Engineer: The target is a predicted ABC-type ATPase from Bacteroidota: MKPNLYVIAGPNGAGKSLFSATLVDTDFEVFDGDKYISRLQHQFPEIGSDVLNNRVNEIDFQEAKENAIHAQGNFAFETNFSSENPTFSVRQFKAAGYNVHLVFMGVDTLEECIQRVDIRVRSGGHKVTEGSIEYNFKHGYKNLYAYYAVFDTVTLYENSIAARDAQTVPQKLLFLKKTTVKVYHKELPSWAQKFLQVILPKSKKIS

The starting nanobody is: QVQLQESGGGLVQPGGSLRLSCAASGTFSGFFTMGWYRQAPGKERELVASIILDVTTNYAESVEGRFTISRDNVKNTLYLQMNSLKPEDTAMYYCRDGATKSWGQGTQVTVSS

A model of the two together, with the target as the first chain:
């Protein structure tokens, strides 16, 4: 029976942690790089965030992946998907015999992302600059459209409800497995409509 | 808020079958991970089966091969098909939504000759 990798992706404030938290009751090991960086920033406030990012990405994350692969254990990690680096992890796990799944948590606008991060920071969460939020927002969707095909399955969720309510249940929009697509809503947000347009030449719609 | 209602429990002989249902009120298209748990008298509540995104299923070793978890997204209903039931399967069975951490009220399964 093949083990599973879940890549949990999306812009800042999109609710990636809502999905990863549901894995606590399962046999999944979940890696949250932002949580590691936040802890290190608290411990070593004098060290620049780019140095802490490098440590987490090149040491902590690599060790966690290697341990999961050696154990053939179910694994998940969160990413903003702001670069192609997650696809290298996908290939690494596929070579180790894993089924690999993308869960993408979308937010309709950059303004909503900024509002959600602001609320999270005011509630004691991880601090992120607006410039980083904008970079991650733009490149996360770009990479979703460019690299969705490396995954065995892709599931899109929307969490674009007003930030004032903070605690909303994300809605499943679309599921893709190979060339088969299933759509769960009549009206998709613009980023999900674009995804559908990107995949339609290569897919067969079920509903 | 999410409300979960289990049904389908009852009294059954060893080797028999039951199908549990968990009806969710409202729209559950956002469900990530759901599971069935059970609690026998005087014991801790334990995971029986879980389903992730209609893609990945996990089972307790004691029920693997006998129980099947599934979900109907049209009816917003989670199922547990229980075959080859044994007396040690006797328990109160609970449905859980992982995202909201909500529990149902439970349905009793009793396996007795």
């Amino acid at each position: 029976m093949k083990p599973n990798l879940y890549v949990i992706a999306g812009p800042n404030g999109a609710g990636k942690s809502l999905f990863s938290a549901t894995l606590v009751d399962t046999d999944f090991e979940v890696f949250d790089g932002d949580k590691y960086i936040s802890r290190l920033q608290h411990q070593f406030p004098e060290i620049g965030s780019d140095v802490l990012n490098n440590r987490v990405n090149e040491i902590d994350f690599q060790e966690a992946k290697e341990n999961a692969i050696h154990a053939q254990g179910n694994f998940a990690f969160e990413t903003n998907f702001s670069s192609e680096n997650p696809t290298f992890s996908v290939r690494q796990f596929k070579a180790a015999g894993y089924n690999v799944h993308l869960v993408f948590m979308g937010v309709d606008t950059l303004e909503e992302c900024i509002q959600r991060v602001d609320i999270r920071v005011r509630s004691g969460g991880h601090k992120v600059t607006e410039g980083s939020i904008e970079y991650n927002f733009k490149h996360g969707y770009k990479n979703l459209y460019a690299y969705y095909a490396v995954f065995d399955t892709v599931t899109l969720y929307e969490n674009s409800i007003a930030a004032r309510d903070a605690q909303t249940v994300p809605q499943k929009l679309l599921f893709l497995k190979k060339t088969t697509v299933k759509v769960y809503h009549k009206e998709l947000p613009s980023w999900a409509q674009k995804f559908l347009q990107v995949i339609l030449p290569k897919s067969k719609k079920i509903s | 808020q999410v409300q979960l209602q289990e049904s389908g429990g009852g009294l059954v002989q060893p080797g028999g079958s039951l199908r549990l249902s968990c009806a969710a009120s409202g729209t559950f298209s956002g469900f990530f991970t759901m599971g069935w748990y059970r609690q026998a008298p005087g014991k801790e509540r334990e995971l029986v089966a879980s389903i992730i995104l209609d893609v990945t299923t996990n089972y307790a070793e004691s029920v693997e091969g006998r129980f099947t978890i599934s979900r109907d997204n049209v009816k917003n209903t989670l199922y547990l098909q229980m075959n080859s039931l044994k007396p040690e399967d006797t328990a109160m069975y609970y449905c859980r939504d992982g995202a909201t951490k909500s529990w149902g009220q439970g349905t009793q399964v009793t396996v007795s000759s």

Analyst: None of these binders has been made or assayed, so all structures and outcomes are predictions.

Engineer: What comes of changing the binder's V to I at position 55 and G to A at position 98?

Analyst: The pair is expected to help and becomes the baseline. In CDR2, I55 keeps valine's contact with target F175 and also reaches H101. In CDR3, A98 rests against target T22, which glycine only grazed. The extra packing may outweigh a lost hydrogen bond from binder F31's backbone to target Y157.

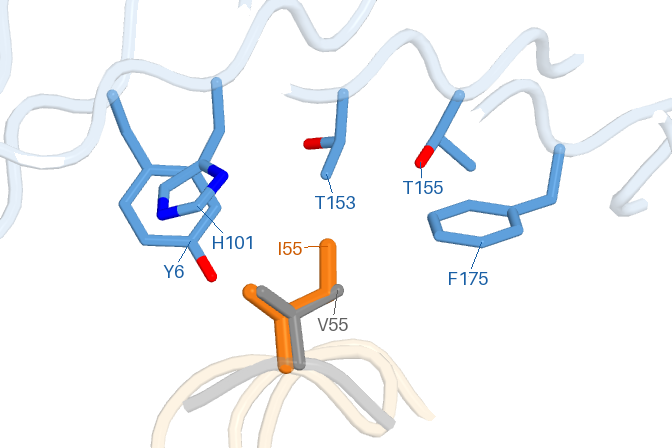
V to I at position 55, old side chain gray and new orange, with target H101 and F175 in blue. Each close-up shows one of several predicted models, with close polar atoms joined by dashes; a bond that most other predictions lack is treated as absent in the text.

Engineer: And F to L at position 32, with T to I at position 56?

Analyst: That comes out far behind in the prediction, with no reliable placement. F32, in CDR1, sits among target L18, F19, T22, M105, Y157 and P170, while T56, in CDR2, hydrogen-bonds to target Y6. Leucine may underfill that largely hydrophobic pocket, and isoleucine lacks threonine's hydroxyl.

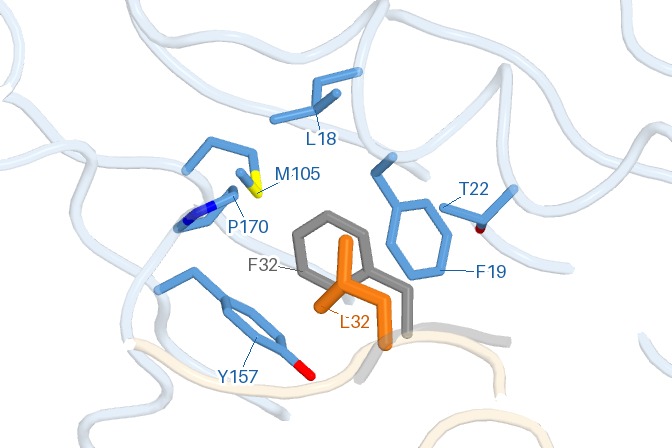
F to L at position 32, with target F19, M105 and Y157.

Engineer: How about S to Y at position 29 and T to W at position 56?

Analyst: The predicted effect is strongly negative, and the binding arrangement becomes uncertain. In the baseline, CDR1's S29 hydrogen-bonds to the backbone of target P170, and T56 to target Y6. Large rings may not fit where these small side chains sit.

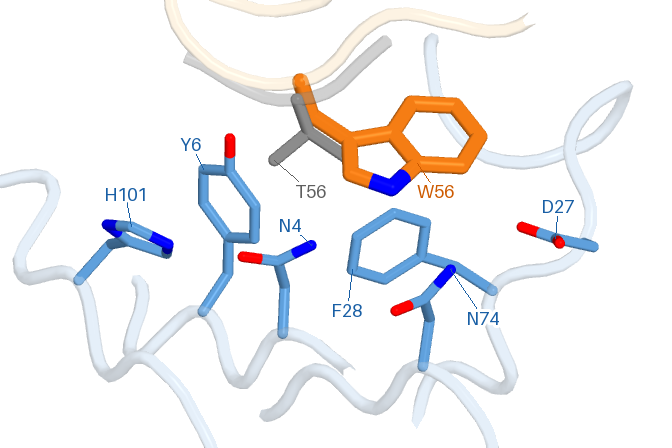
T to W at position 56, with target N4, Y6 and F28.

Engineer: What about T to L at position 27 and A to T at position 98?

Analyst: It is inferior by the score. L27 gives CDR1 a new contact with target T168, T98 still meets target T22, and binder F31 regains its backbone hydrogen bond. These contacts don't explain the decline.

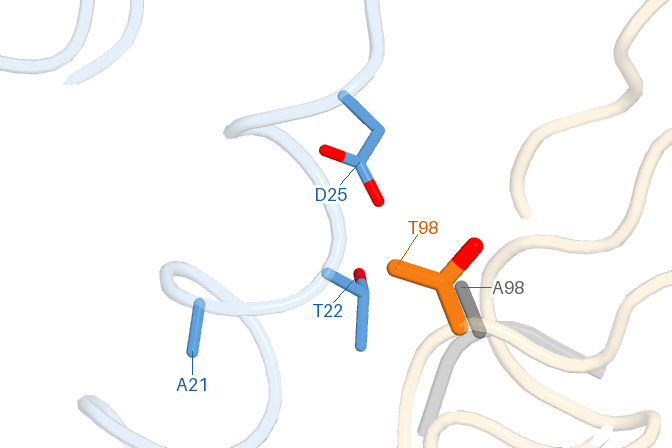
A to T at position 98, with target T22 and D25.

Engineer: And N to W at position 58, with A to R at position 99?

Analyst: These are expected to hurt badly. CDR2's N58 only brushes target D27, and CDR3's A99 brushes target L18 and T22. The larger replacements may crowd the interface, but there is no dependable structure to confirm it.

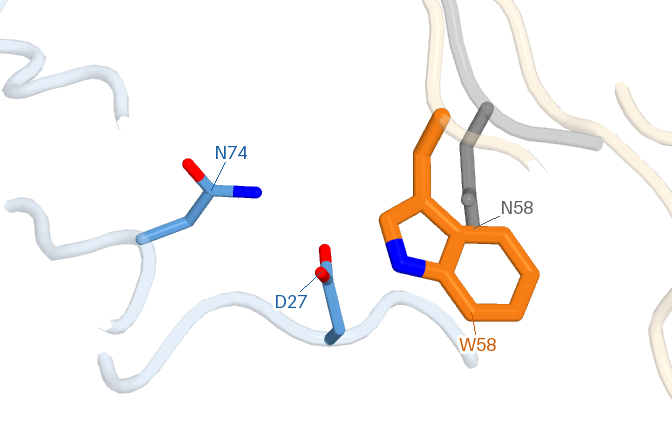
N to W at position 58, with target D27 and N74.

Engineer: What follows from F to N at position 28 and F to Y at position 32?

Analyst: The design is far inferior by the score and cannot be placed with confidence. Binder F28, in CDR1, has no stable contact to lose, so suspicion falls on tyrosine bringing a hydroxyl into F32's hydrophobic pocket.

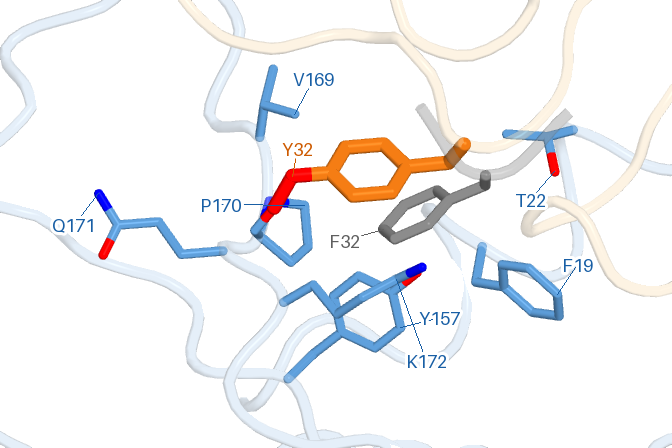
F to Y at position 32, with target F19, Y157 and P170.

Engineer: How about S to T at position 29 and N to L at position 58?

Analyst: This trial comes out far ahead in the prediction and becomes the baseline. L58 lies against target T26 and F28, where asparagine merely skimmed D27. T29 gives up serine's hydrogen bond for glancing contacts with target V169, P170 and Q171, and binder D54 loses its salt bridge to target K172. Leucine's nonpolar packing plausibly outweighs those losses, though neither replacement appears alone.

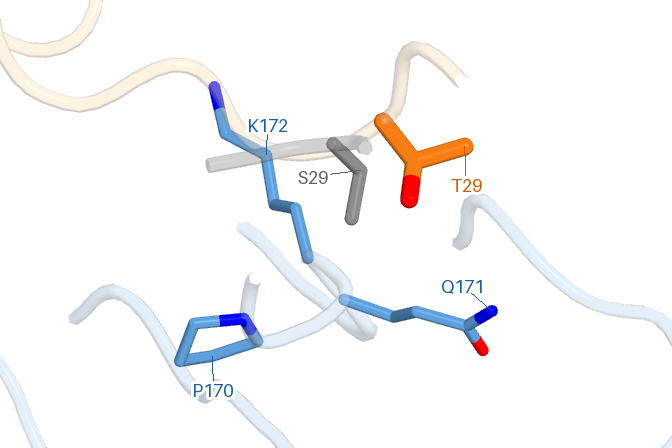
S to T at position 29, with target P170, Q171 and K172.

Engineer: And F to I at position 28, with G to N at position 30?

Analyst: The prediction is about level, so the baseline stays. I28 grazes target V169. Also in CDR1, N30 turns a faint touch on target P170 into a hydrogen bond to its backbone and leans on Q171. The bond may only repay the cost of displacing water.

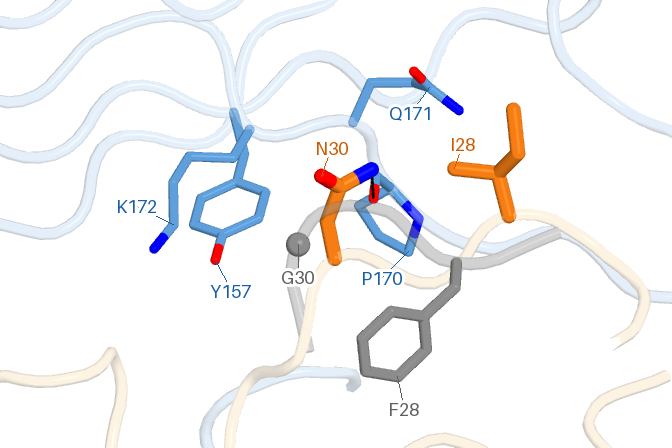
G to N at position 30 and F to I at position 28, with target P170 and Q171.

Engineer: What of G to R at position 30 and A to N at position 99?

Analyst: The predicted effect is sharply negative, leaving no trustworthy complex. G30 and A99 lie just within reach of target P170 and T22, respectively. Arginine's length or charge may be unwelcome at 30, or position 99 may need to stay small.

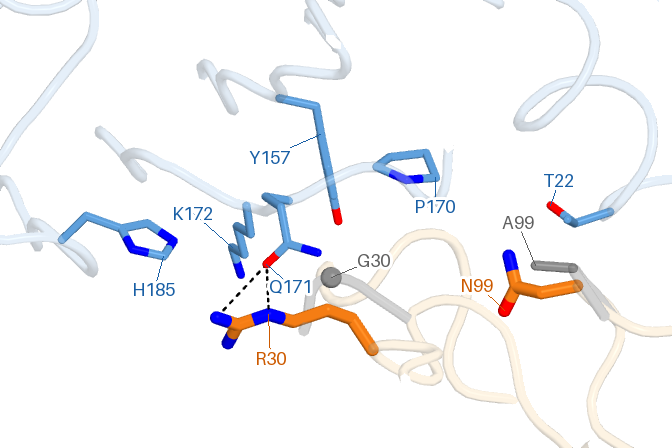
G to R at position 30 and A to N at position 99, with target T22 and P170.

Engineer: And F to S at position 32, with T to I at position 56?

Analyst: That is expected to hurt greatly, and the binder's placement is unresolved. Serine removes the ring filling the pocket, while isoleucine removes the hydroxyl suited to bonding with target Y6. Either could be responsible.

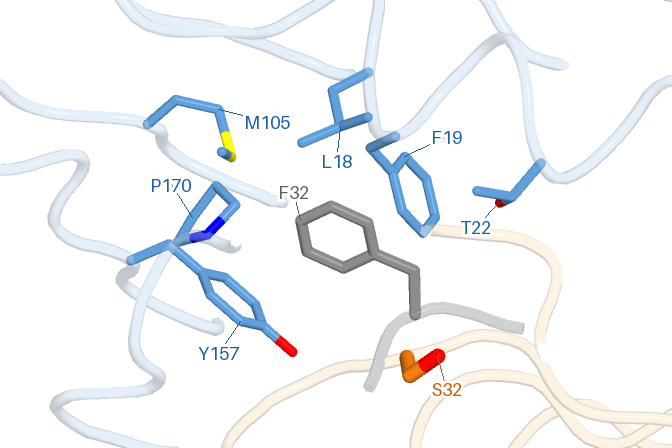
F to S at position 32, overlaid on the baseline's pose, with target F19, M105 and Y157.

Engineer: How do F to V at position 32 and A to P at position 98 fare?

Analyst: They fall far behind in the prediction. P98 keeps alanine's contact with target T22, but V32 retains only target F19 from the pocket, and binder I52 loses that same residue. Binder F31 picks up target V169 and P170, apparently too little compensation.

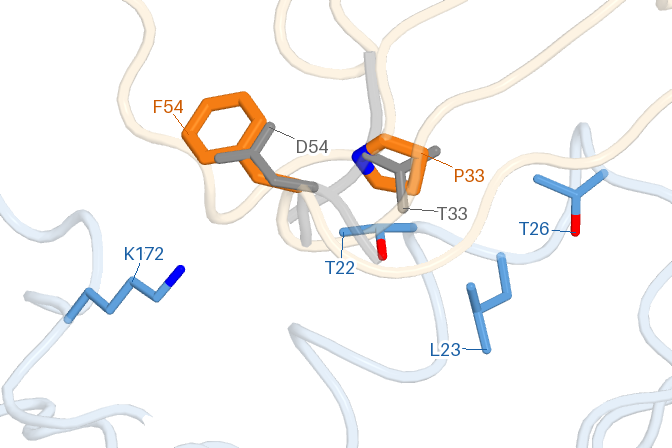
T to P at position 33 and D to F at position 54, with target T22 and K172.

Engineer: Take that pair in its proper place, just before the valine trial: what do T to P at position 33 and D to F at position 54 do?

Analyst: They are far inferior by the score, with no credible binding arrangement. CDR1's T33 hydrogen-bonds to target T22, whereas proline has no hydroxyl and constrains the backbone. CDR2's D54 only skims target K172, but a bulky neutral ring may suit that lysine less than an acid does. The baseline is thus the same for the valine trial that follows, where the shorter side chain leaves most of F32's contacts unmade.

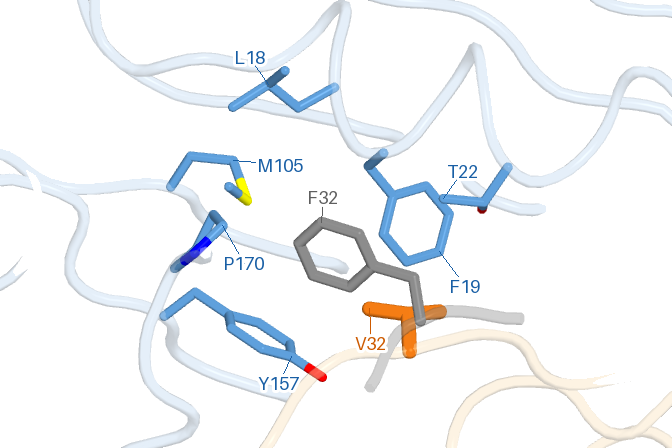
F to V at position 32, with target L18, F19 and M105.

Engineer: What about L to A at position 53 and T to S at position 100?

Analyst: The predicted effect is roughly neutral, and neither is kept. In CDR2, A53 retains target F19 but loses Y6, V103 and Y157. Its neighbors may compensate: I52's backbone hydrogen-bonds to target Y6, D54 regains its salt bridge, and T56 meets target N4. Position 100, in CDR3, makes no lasting contact either way.

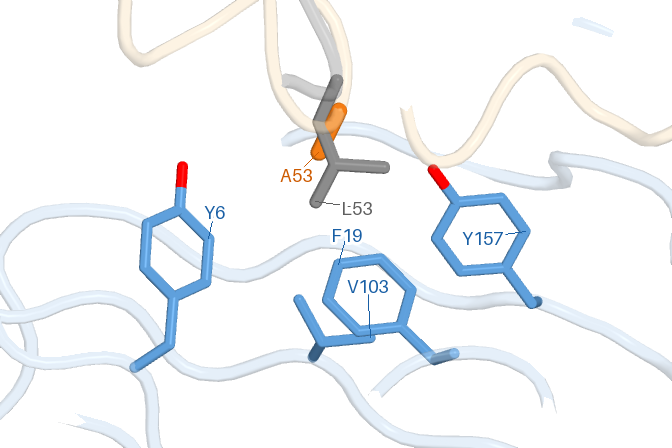
L to A at position 53, with target Y6, F19, V103 and Y157.

Engineer: And G to R at position 30, with F to Y at position 32?

Analyst: It comes out far behind in the prediction, without a reliable pose. Arginine may crowd the region around target P170, and tyrosine's hydroxyl may disturb the pocket. Both appear in earlier losing pairs, so the blame cannot be divided.

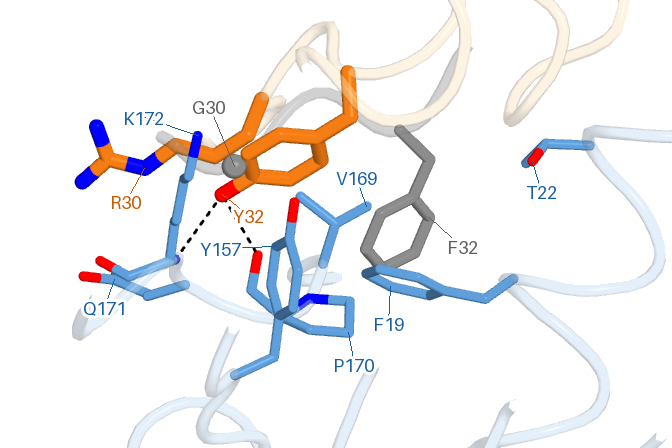
F to Y at position 32 and G to R at position 30, with target F19, Y157 and P170.

Engineer: How about S to G at position 50 and A to F at position 99?

Analyst: These are expected to hurt severely. G50, in CDR2, loses a light touch on target T26. F99 reaches target L18 and P170, while binder F32 loses target L18, F19 and T22. The new ring seems to compete for F32's pocket, and fresh contacts from binder F31 and Y37 do not rescue it.

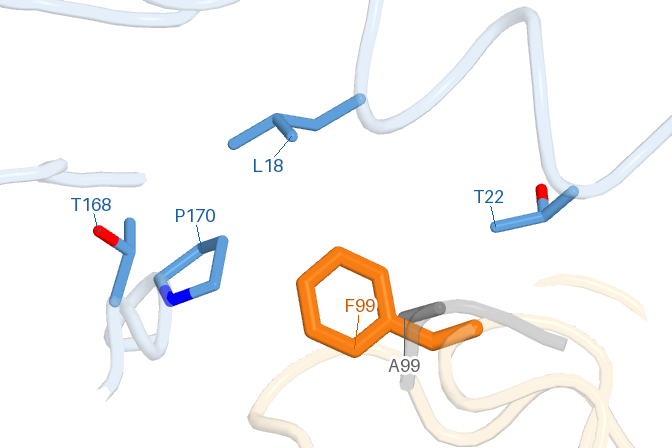
A to F at position 99, with target L18, T22 and P170.

Engineer: And F to I at position 31, with T to A at position 33?

Analyst: The predicted effect is heavily negative. In CDR1, I31 gains a backbone hydrogen bond to target Y157 and contacts with V169 and P170. But A33 lets go of target T22, I55 of target H101, and T56 stops packing against target Y6. Those losses probably dominate.

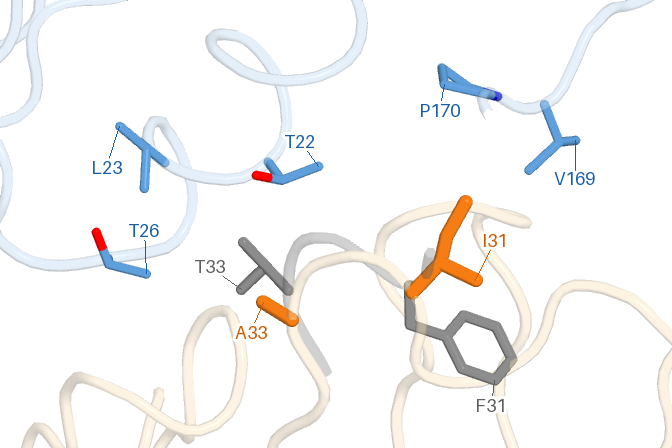
F to I at position 31 and T to A at position 33, with target T22, V169 and P170.

Engineer: Which design is best overall?

Analyst: The one carrying T29, I55, L58 and A98. It is far superior to the start by the score, with a moderately confident predicted interface: QVQLQESGGGLVQPGGSLRLSCAASGTFTGFFTMGWYRQAPGKERELVASIILDITTLYAESVEGRFTISRDNVKNTLYLQMNSLKPEDTAMYYCRDAATKSWGQGTQVTVSS

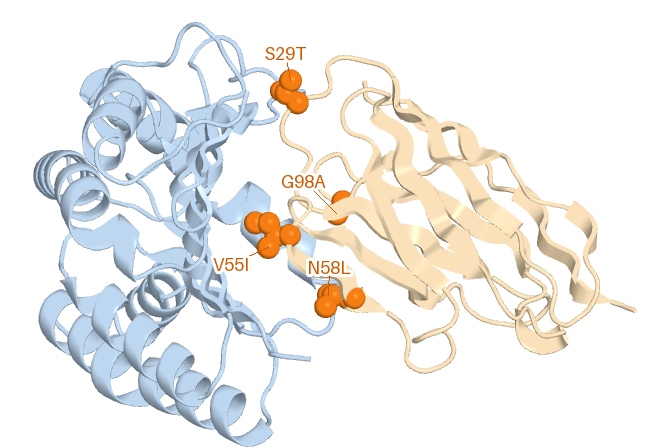
The final complex, target pale blue and binder pale orange, with side chains that differ from the start as orange spheres.

Engineer: What does this target want from a binder?

Analyst: The predictions favor phenylalanine at 32 in the pocket around target F19, M105 and Y157, and threonines at 33 and 56 hydrogen-bonding to target T22 and Y6. They also favor aliphatic CDR2 side chains: I52 against target Y6, F19, L23 and F28, I55 against target H101 and F175, and L58 against target T26 and F28. Binder L53 appears more forgiving. Alanine suits 98, beside target T22, and framework Y37 hydrogen-bonds to target D25.

They disfavor replacing binder F32, T33 or T56, enlarging A99, or putting arginine at 30, though all this evidence comes from paired replacements. Extra contacts from binder positions 27 to 31 do not reliably improve predicted binding.